Engineer: An arginine stands midway along a target strand at this site, in a carboxypeptidase regulatory-like domain-containing protein from Bordetella.

The target sequence is: MMKTIRFRRSLAAMLMFGAGLSVAYADMPPVQHQGPVTFVSGGVGQDESDSMKAAEKDYSLTLLFAQRQGTESVYTADVPVTITDSKGATVLQTTTKGPYLLVQLPPGSYKISSTYNGKEMVHQATVSKGSHSRAVFEWQ

The starting minibinder is: MRVRIELELRHENYIDITEFDVDEDDLEESQDGDTKNYYFKLGGEEYVLAVFPDKSDPSKYGANLYLADNRSKPVASYLDSEKATVKIEKI

How do they meet?

Analyst: The binder's second strand pairs with the target strand carrying that arginine, Arg134, through backbone hydrogen bonds. Structures and outcomes here all come from a prediction model's assessment of the interface, with nothing measured experimentally. Each variant changes the binder and is compared with the parent, the best design so far.

Engineer: What do p.Tyr14Phe and p.Ile17Arg do?

Analyst: Predicted affinity falls sharply, and the binder cannot be placed reliably. The parent's loop residue Tyr14 rests against target His123 and Phe137, while Ile17 lies against target Arg134. Setting arginine beside arginine may cause repulsion, though the lost tyrosine hydroxyl could also matter.

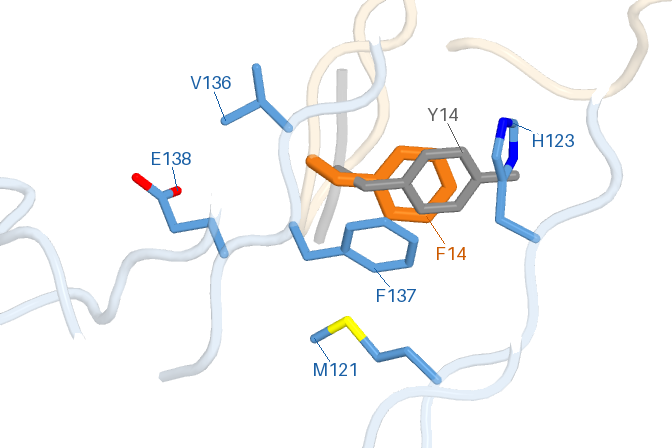
Change p.Tyr14Phe is overlaid on the parent's pose near target His123 and Phe137, with the old side chain gray, the new orange and target residues blue. Each close-up shows one of several predicted models, with close polar atoms joined by dashes; the text goes by what most predictions agree on, which may be fewer bonds.

Engineer: And p.Asp16Ile with p.Tyr78Phe?

Analyst: That variant ranks lower, with no dependable binding position. Binder Asp16, on the pairing strand, touches target His123, and Tyr78 grazes target Thr126. Both changes remove polar groups, and either could be responsible.

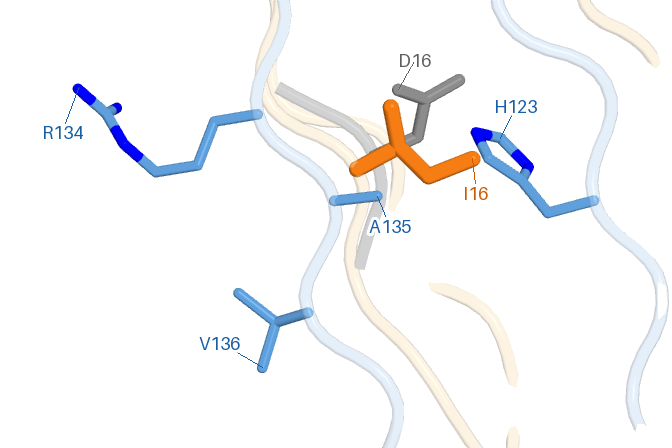
Change p.Asp16Ile is overlaid on the parent's pose near target His123 and Arg134.

Engineer: How about p.Asn13Leu and p.Ile17Tyr?

Analyst: They are far inferior by the score, and the docking is uncertain. The parent's Asn13 contacts target Met121 and bonds backbone to backbone with Glu138. Leucine might disturb that loop, or tyrosine might crowd target Arg134.

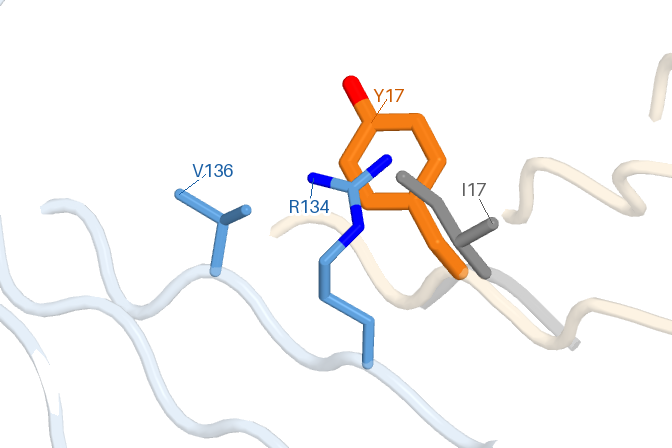
Change p.Ile17Tyr is shown with target Arg134 and Val136.

Engineer: What follows from p.Glu19Leu and p.Phe20Trp?

Analyst: Predicted affinity falls, and no convincing complex emerges. Leucine cannot keep binder Glu19's salt bridge to target Arg134, and tryptophan may be too large where Phe20 meets target Ser131.

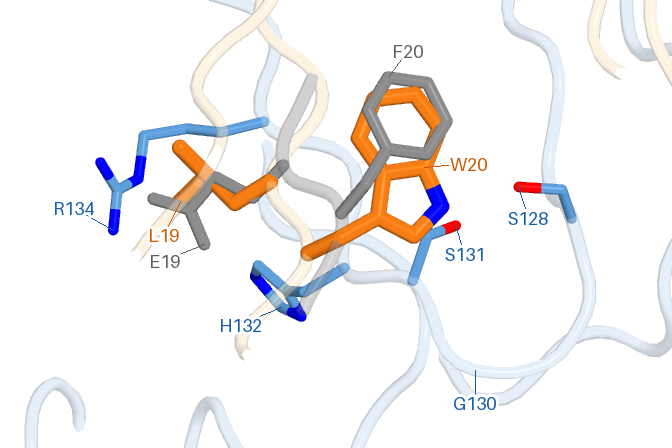
Changes p.Glu19Leu and p.Phe20Trp appear with target Ser131, His132 and Arg134.

Engineer: Where does p.Leu42Met with p.Ala76Tyr rank?

Analyst: Much lower, without a trustworthy pose. Binder Leu42 only brushes the target's Lys129–Gly130 loop, whereas Ala76, on the seventh strand, sits against target Thr126. A ring may not fit there.

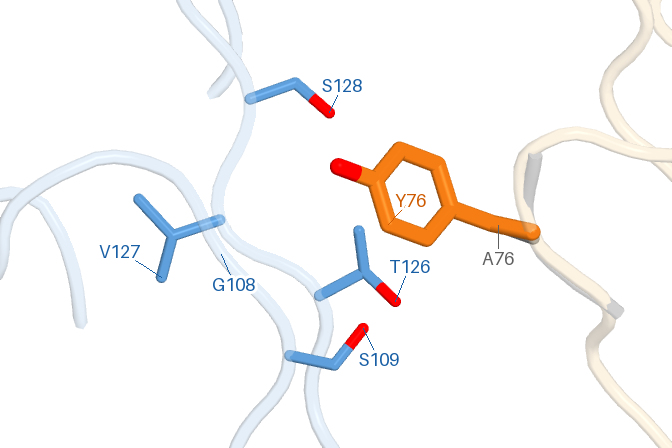
Change p.Ala76Tyr is overlaid on the parent's pose near target Thr126 and Ser128.

Engineer: What about p.Tyr14Gln and p.Ile17Asp?

Analyst: Predicted affinity falls steeply, leaving the placement unresolved. Aspartate could in principle attract target Arg134, but it gives up isoleucine's nonpolar surface and suits strands poorly. Binder Ile17 may matter for both reasons, although it never changes alone.

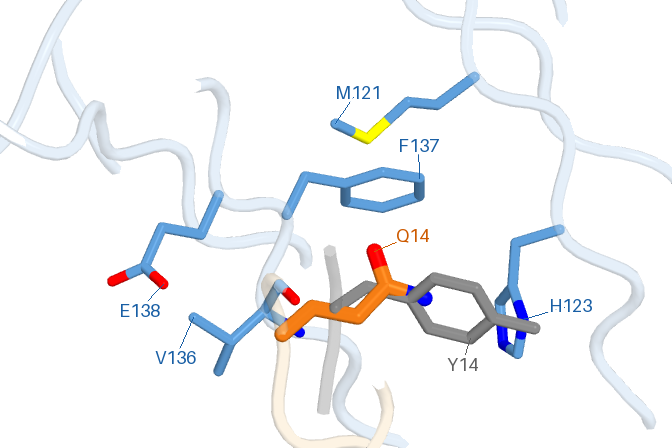
Change p.Tyr14Gln is overlaid on the parent's pose near target His123 and Phe137.

Engineer: And p.Lys41Glu with p.Leu42Thr?

Analyst: This variant is far superior by the score and becomes the parent. On the binder's fourth strand, Thr42 settles against target Gly130, while Glu41 makes no lasting contact. Binder Glu45 gains a salt bridge to target Lys129, and Tyr47 hydrogen-bonds to that lysine's backbone. A smaller side chain may let the loop approach, and the charge reversal may help too.

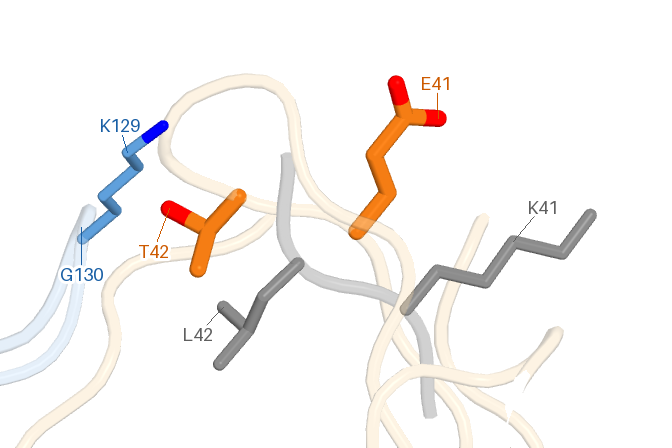
Changes p.Leu42Thr and p.Lys41Glu are shown with target Lys129 and Gly130.

Engineer: What comes of p.Leu65Arg and p.Ala76Asn?

Analyst: They rank far lower. Both new side chains hydrogen-bond to target Ser128, which Leu65 only skims in the parent. However, binder Glu45 loses target Lys129, and Asp16 loses target His123. The new bonds apparently fail to repay those losses.

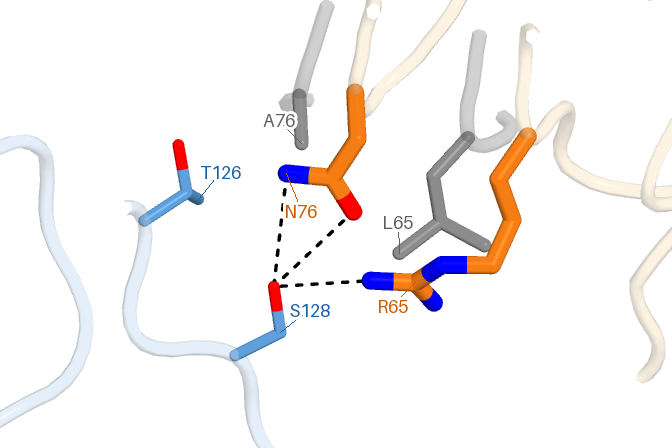
Changes p.Ala76Asn and p.Leu65Arg appear with target Thr126 and Ser128.

Engineer: How do p.Glu6Leu and p.Ile15Leu fare?

Analyst: Predicted affinity falls a long way. Binder Leu15 keeps the backbone bond to target Val136 but loses isoleucine's side-chain contact with it, suggesting that branching near the backbone matters. On the first strand, Glu6's faint contact with target Arg134 also disappears.

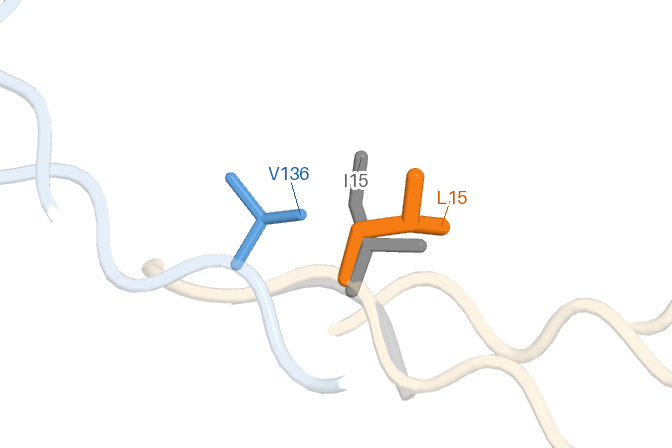
Change p.Ile15Leu is shown beside target Val136.

Engineer: What about p.Asn13Val with p.Tyr47Trp?

Analyst: It is greatly inferior by the score, and the binder shifts. Val13 gives up asparagine's contacts with target Met121 and Glu138, merely grazing Trp139. Binder Trp47, lacking tyrosine's hydroxyl, loses the bond to target Lys129.

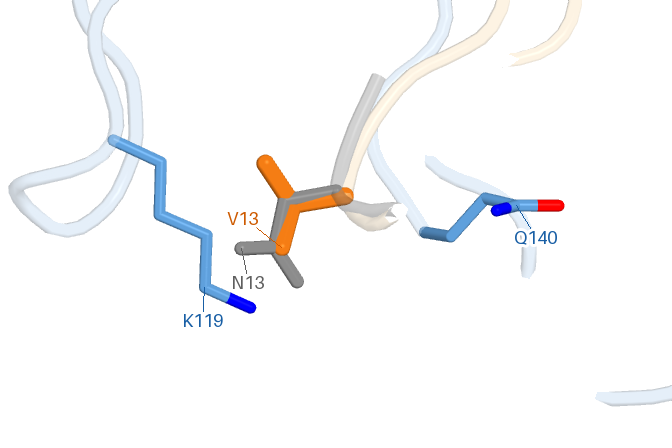
Change p.Asn13Val appears near target Lys119 and Gln140, with the parent overlaid on the new pose.

Engineer: And p.Ile15Leu with p.Tyr47Phe?

Analyst: These rank much lower, with no reliable docking. Phenylalanine cannot hydrogen-bond to target Lys129, but Leu15 recurs from another losing variant, so the hydroxyl's importance remains unproven.

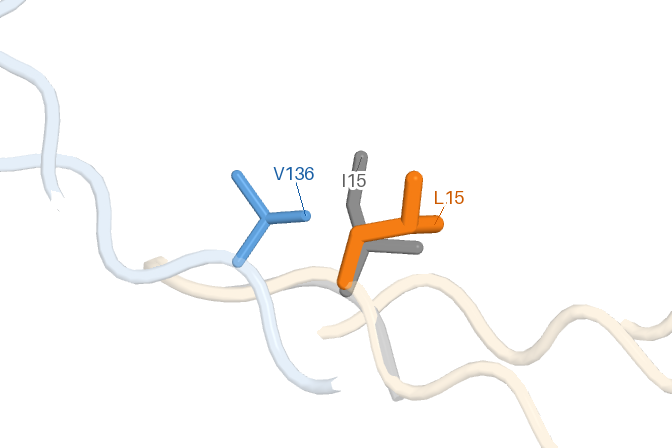
Change p.Ile15Leu is drawn with target Val136.

Engineer: What happens with p.Tyr14Gly and p.Val75Ile?

Analyst: Predicted affinity rises, and both are carried forward. Gly14 retains only a light touch on target His123, yet binder Asp16 and the Asn13 backbone now hydrogen-bond to that histidine. Removing the ring may give them access. Binder Ile75 lightly reaches target Ser128 as well as Thr126, and Tyr47 gains contact with Ser128, so credit cannot be divided.

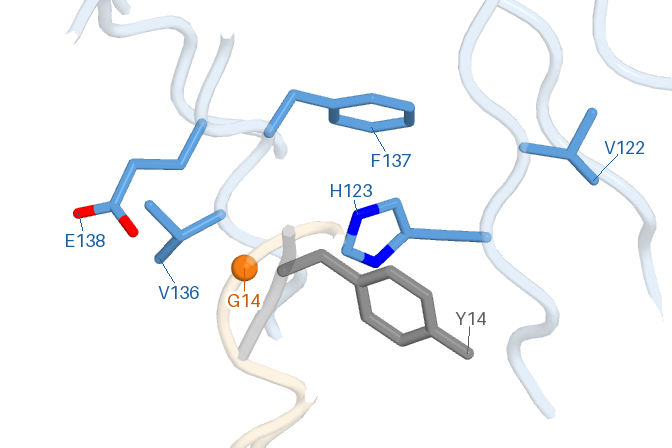
Change p.Tyr14Gly is shown with target His123, Val136 and Glu138.

Engineer: How about p.Arg10Gly and p.Ile15Glu?

Analyst: By the score they are far inferior, and the pose is uncertain. Glutamate puts a charge where binder Ile15 covers nonpolar target Val136. Arg10 has no persistent contact in this parent, but glycine could weaken its strand.

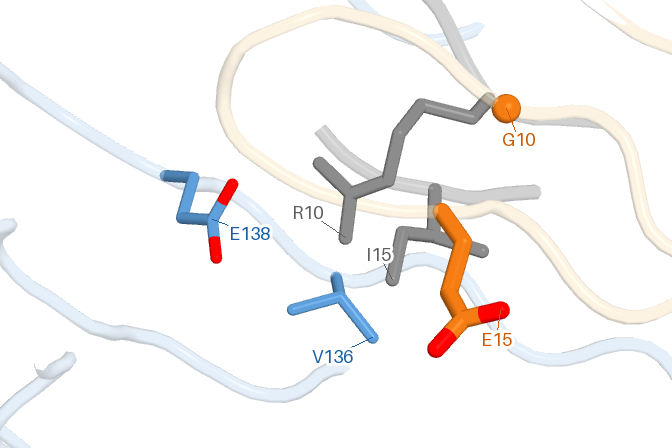
Changes p.Ile15Glu and p.Arg10Gly are overlaid on the parent's pose near target Val136 and Glu138.

Engineer: What do p.Thr18Ile and p.Thr42Ala do?

Analyst: The variant ranks higher and becomes the parent. Binder Ile18 lies against target Ser131, which threonine only skims, and Ala42 still meets target Gly130. Fuller packing along the pairing strand may help, and position 42 evidently needs no hydroxyl.

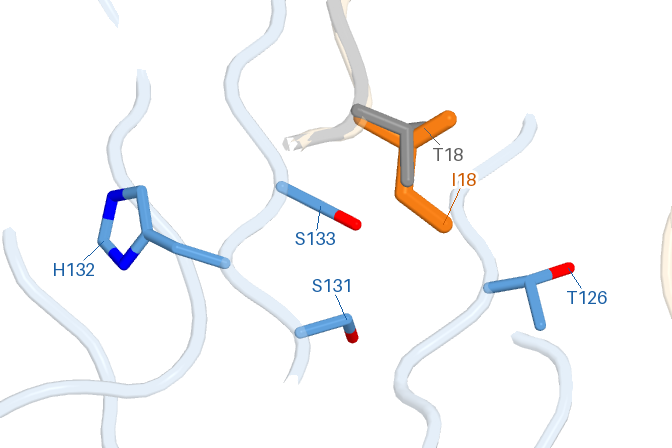
Change p.Thr18Ile appears with target Thr126, Ser131, His132 and Ser133.

Engineer: And p.Lys36Arg with p.Leu79Pro?

Analyst: Predicted affinity falls. Neither position holds a target contact before or after, but the binder moves and loses a salt bridge that this parent's Arg10 makes with target Glu138. Proline might reshape its loop, though the contacts leave the cause open.

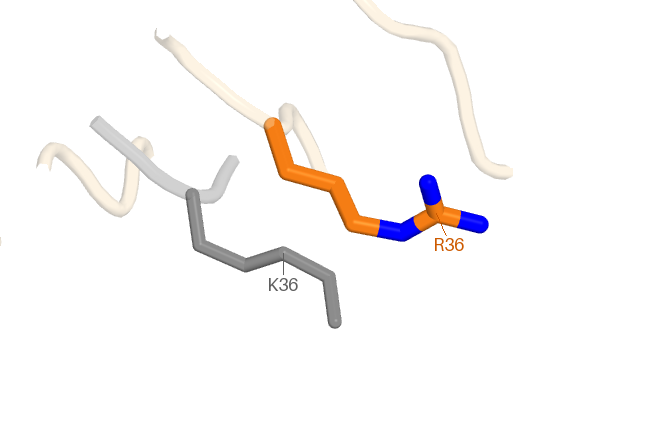
Change p.Lys36Arg is shown, with no target residue close enough to draw.

Engineer: What about p.Tyr39Ser and p.Lys90Pro?

Analyst: The ranking is essentially unchanged, so the parent stays. Both strand positions lack stable target contacts, and binder Ala42 loses its touch on target Gly130 at no evident cost.

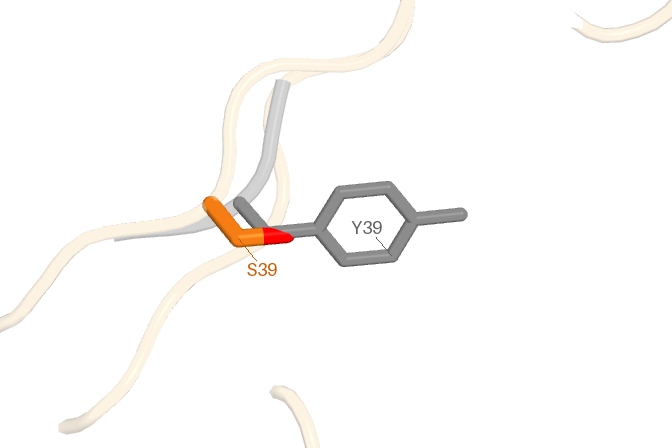
Change p.Tyr39Ser is shown, with no target residue within drawing range.

Engineer: Which design is best overall?

Analyst: The one carrying p.Tyr14Gly, p.Thr18Ile, p.Lys41Glu, p.Leu42Ala and p.Val75Ile. It ranks far higher than the start, with a confidently predicted interface.

Its sequence is: MRVRIELELRHENGIDIIEFDVDEDDLEESQDGDTKNYYFEAGGEEYVLAVFPDKSDPSKYGANLYLADNRSKPIASYLDSEKATVKIEKI

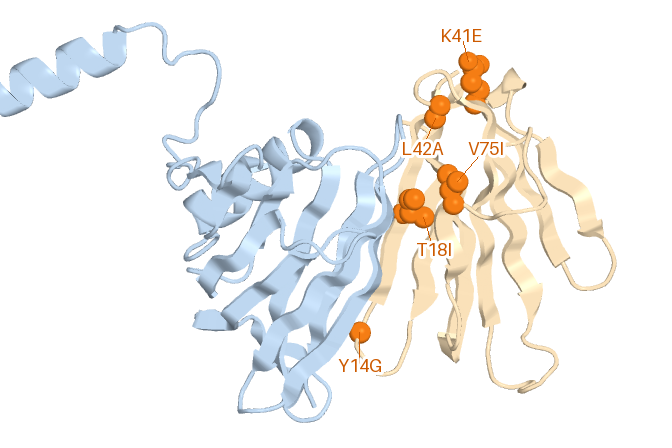
The final complex shows the target in pale blue, the binder in pale orange and side chains differing from the start as orange spheres.

Engineer: What does this target want from a binder?

Analyst: The predictions favor a paired strand, with binder Ile15, Ile17 and Glu19 bonding to the backbones of target Val136, Arg134 and His132. They favor isoleucine at 15, 17 and 18, and Phe20 against the target's Ser128–Ser131 loop.

At one end, polar binder Asn13 and Asp16 engage target His123, with glycine between them at 14, while Arg10 pairs with target Glu138. At the other, acidic Glu45 and the Tyr47 hydroxyl are suited to target Lys129, with small binder residues at 42 and 76 facing target Gly130 and Thr126.

The predictions argue against replacing Ile15 or Ile17, enlarging Ala76, or trading the Lys129 salt bridge for new hydrogen bonds. Because every variant combines changes, each single-position preference remains an inference.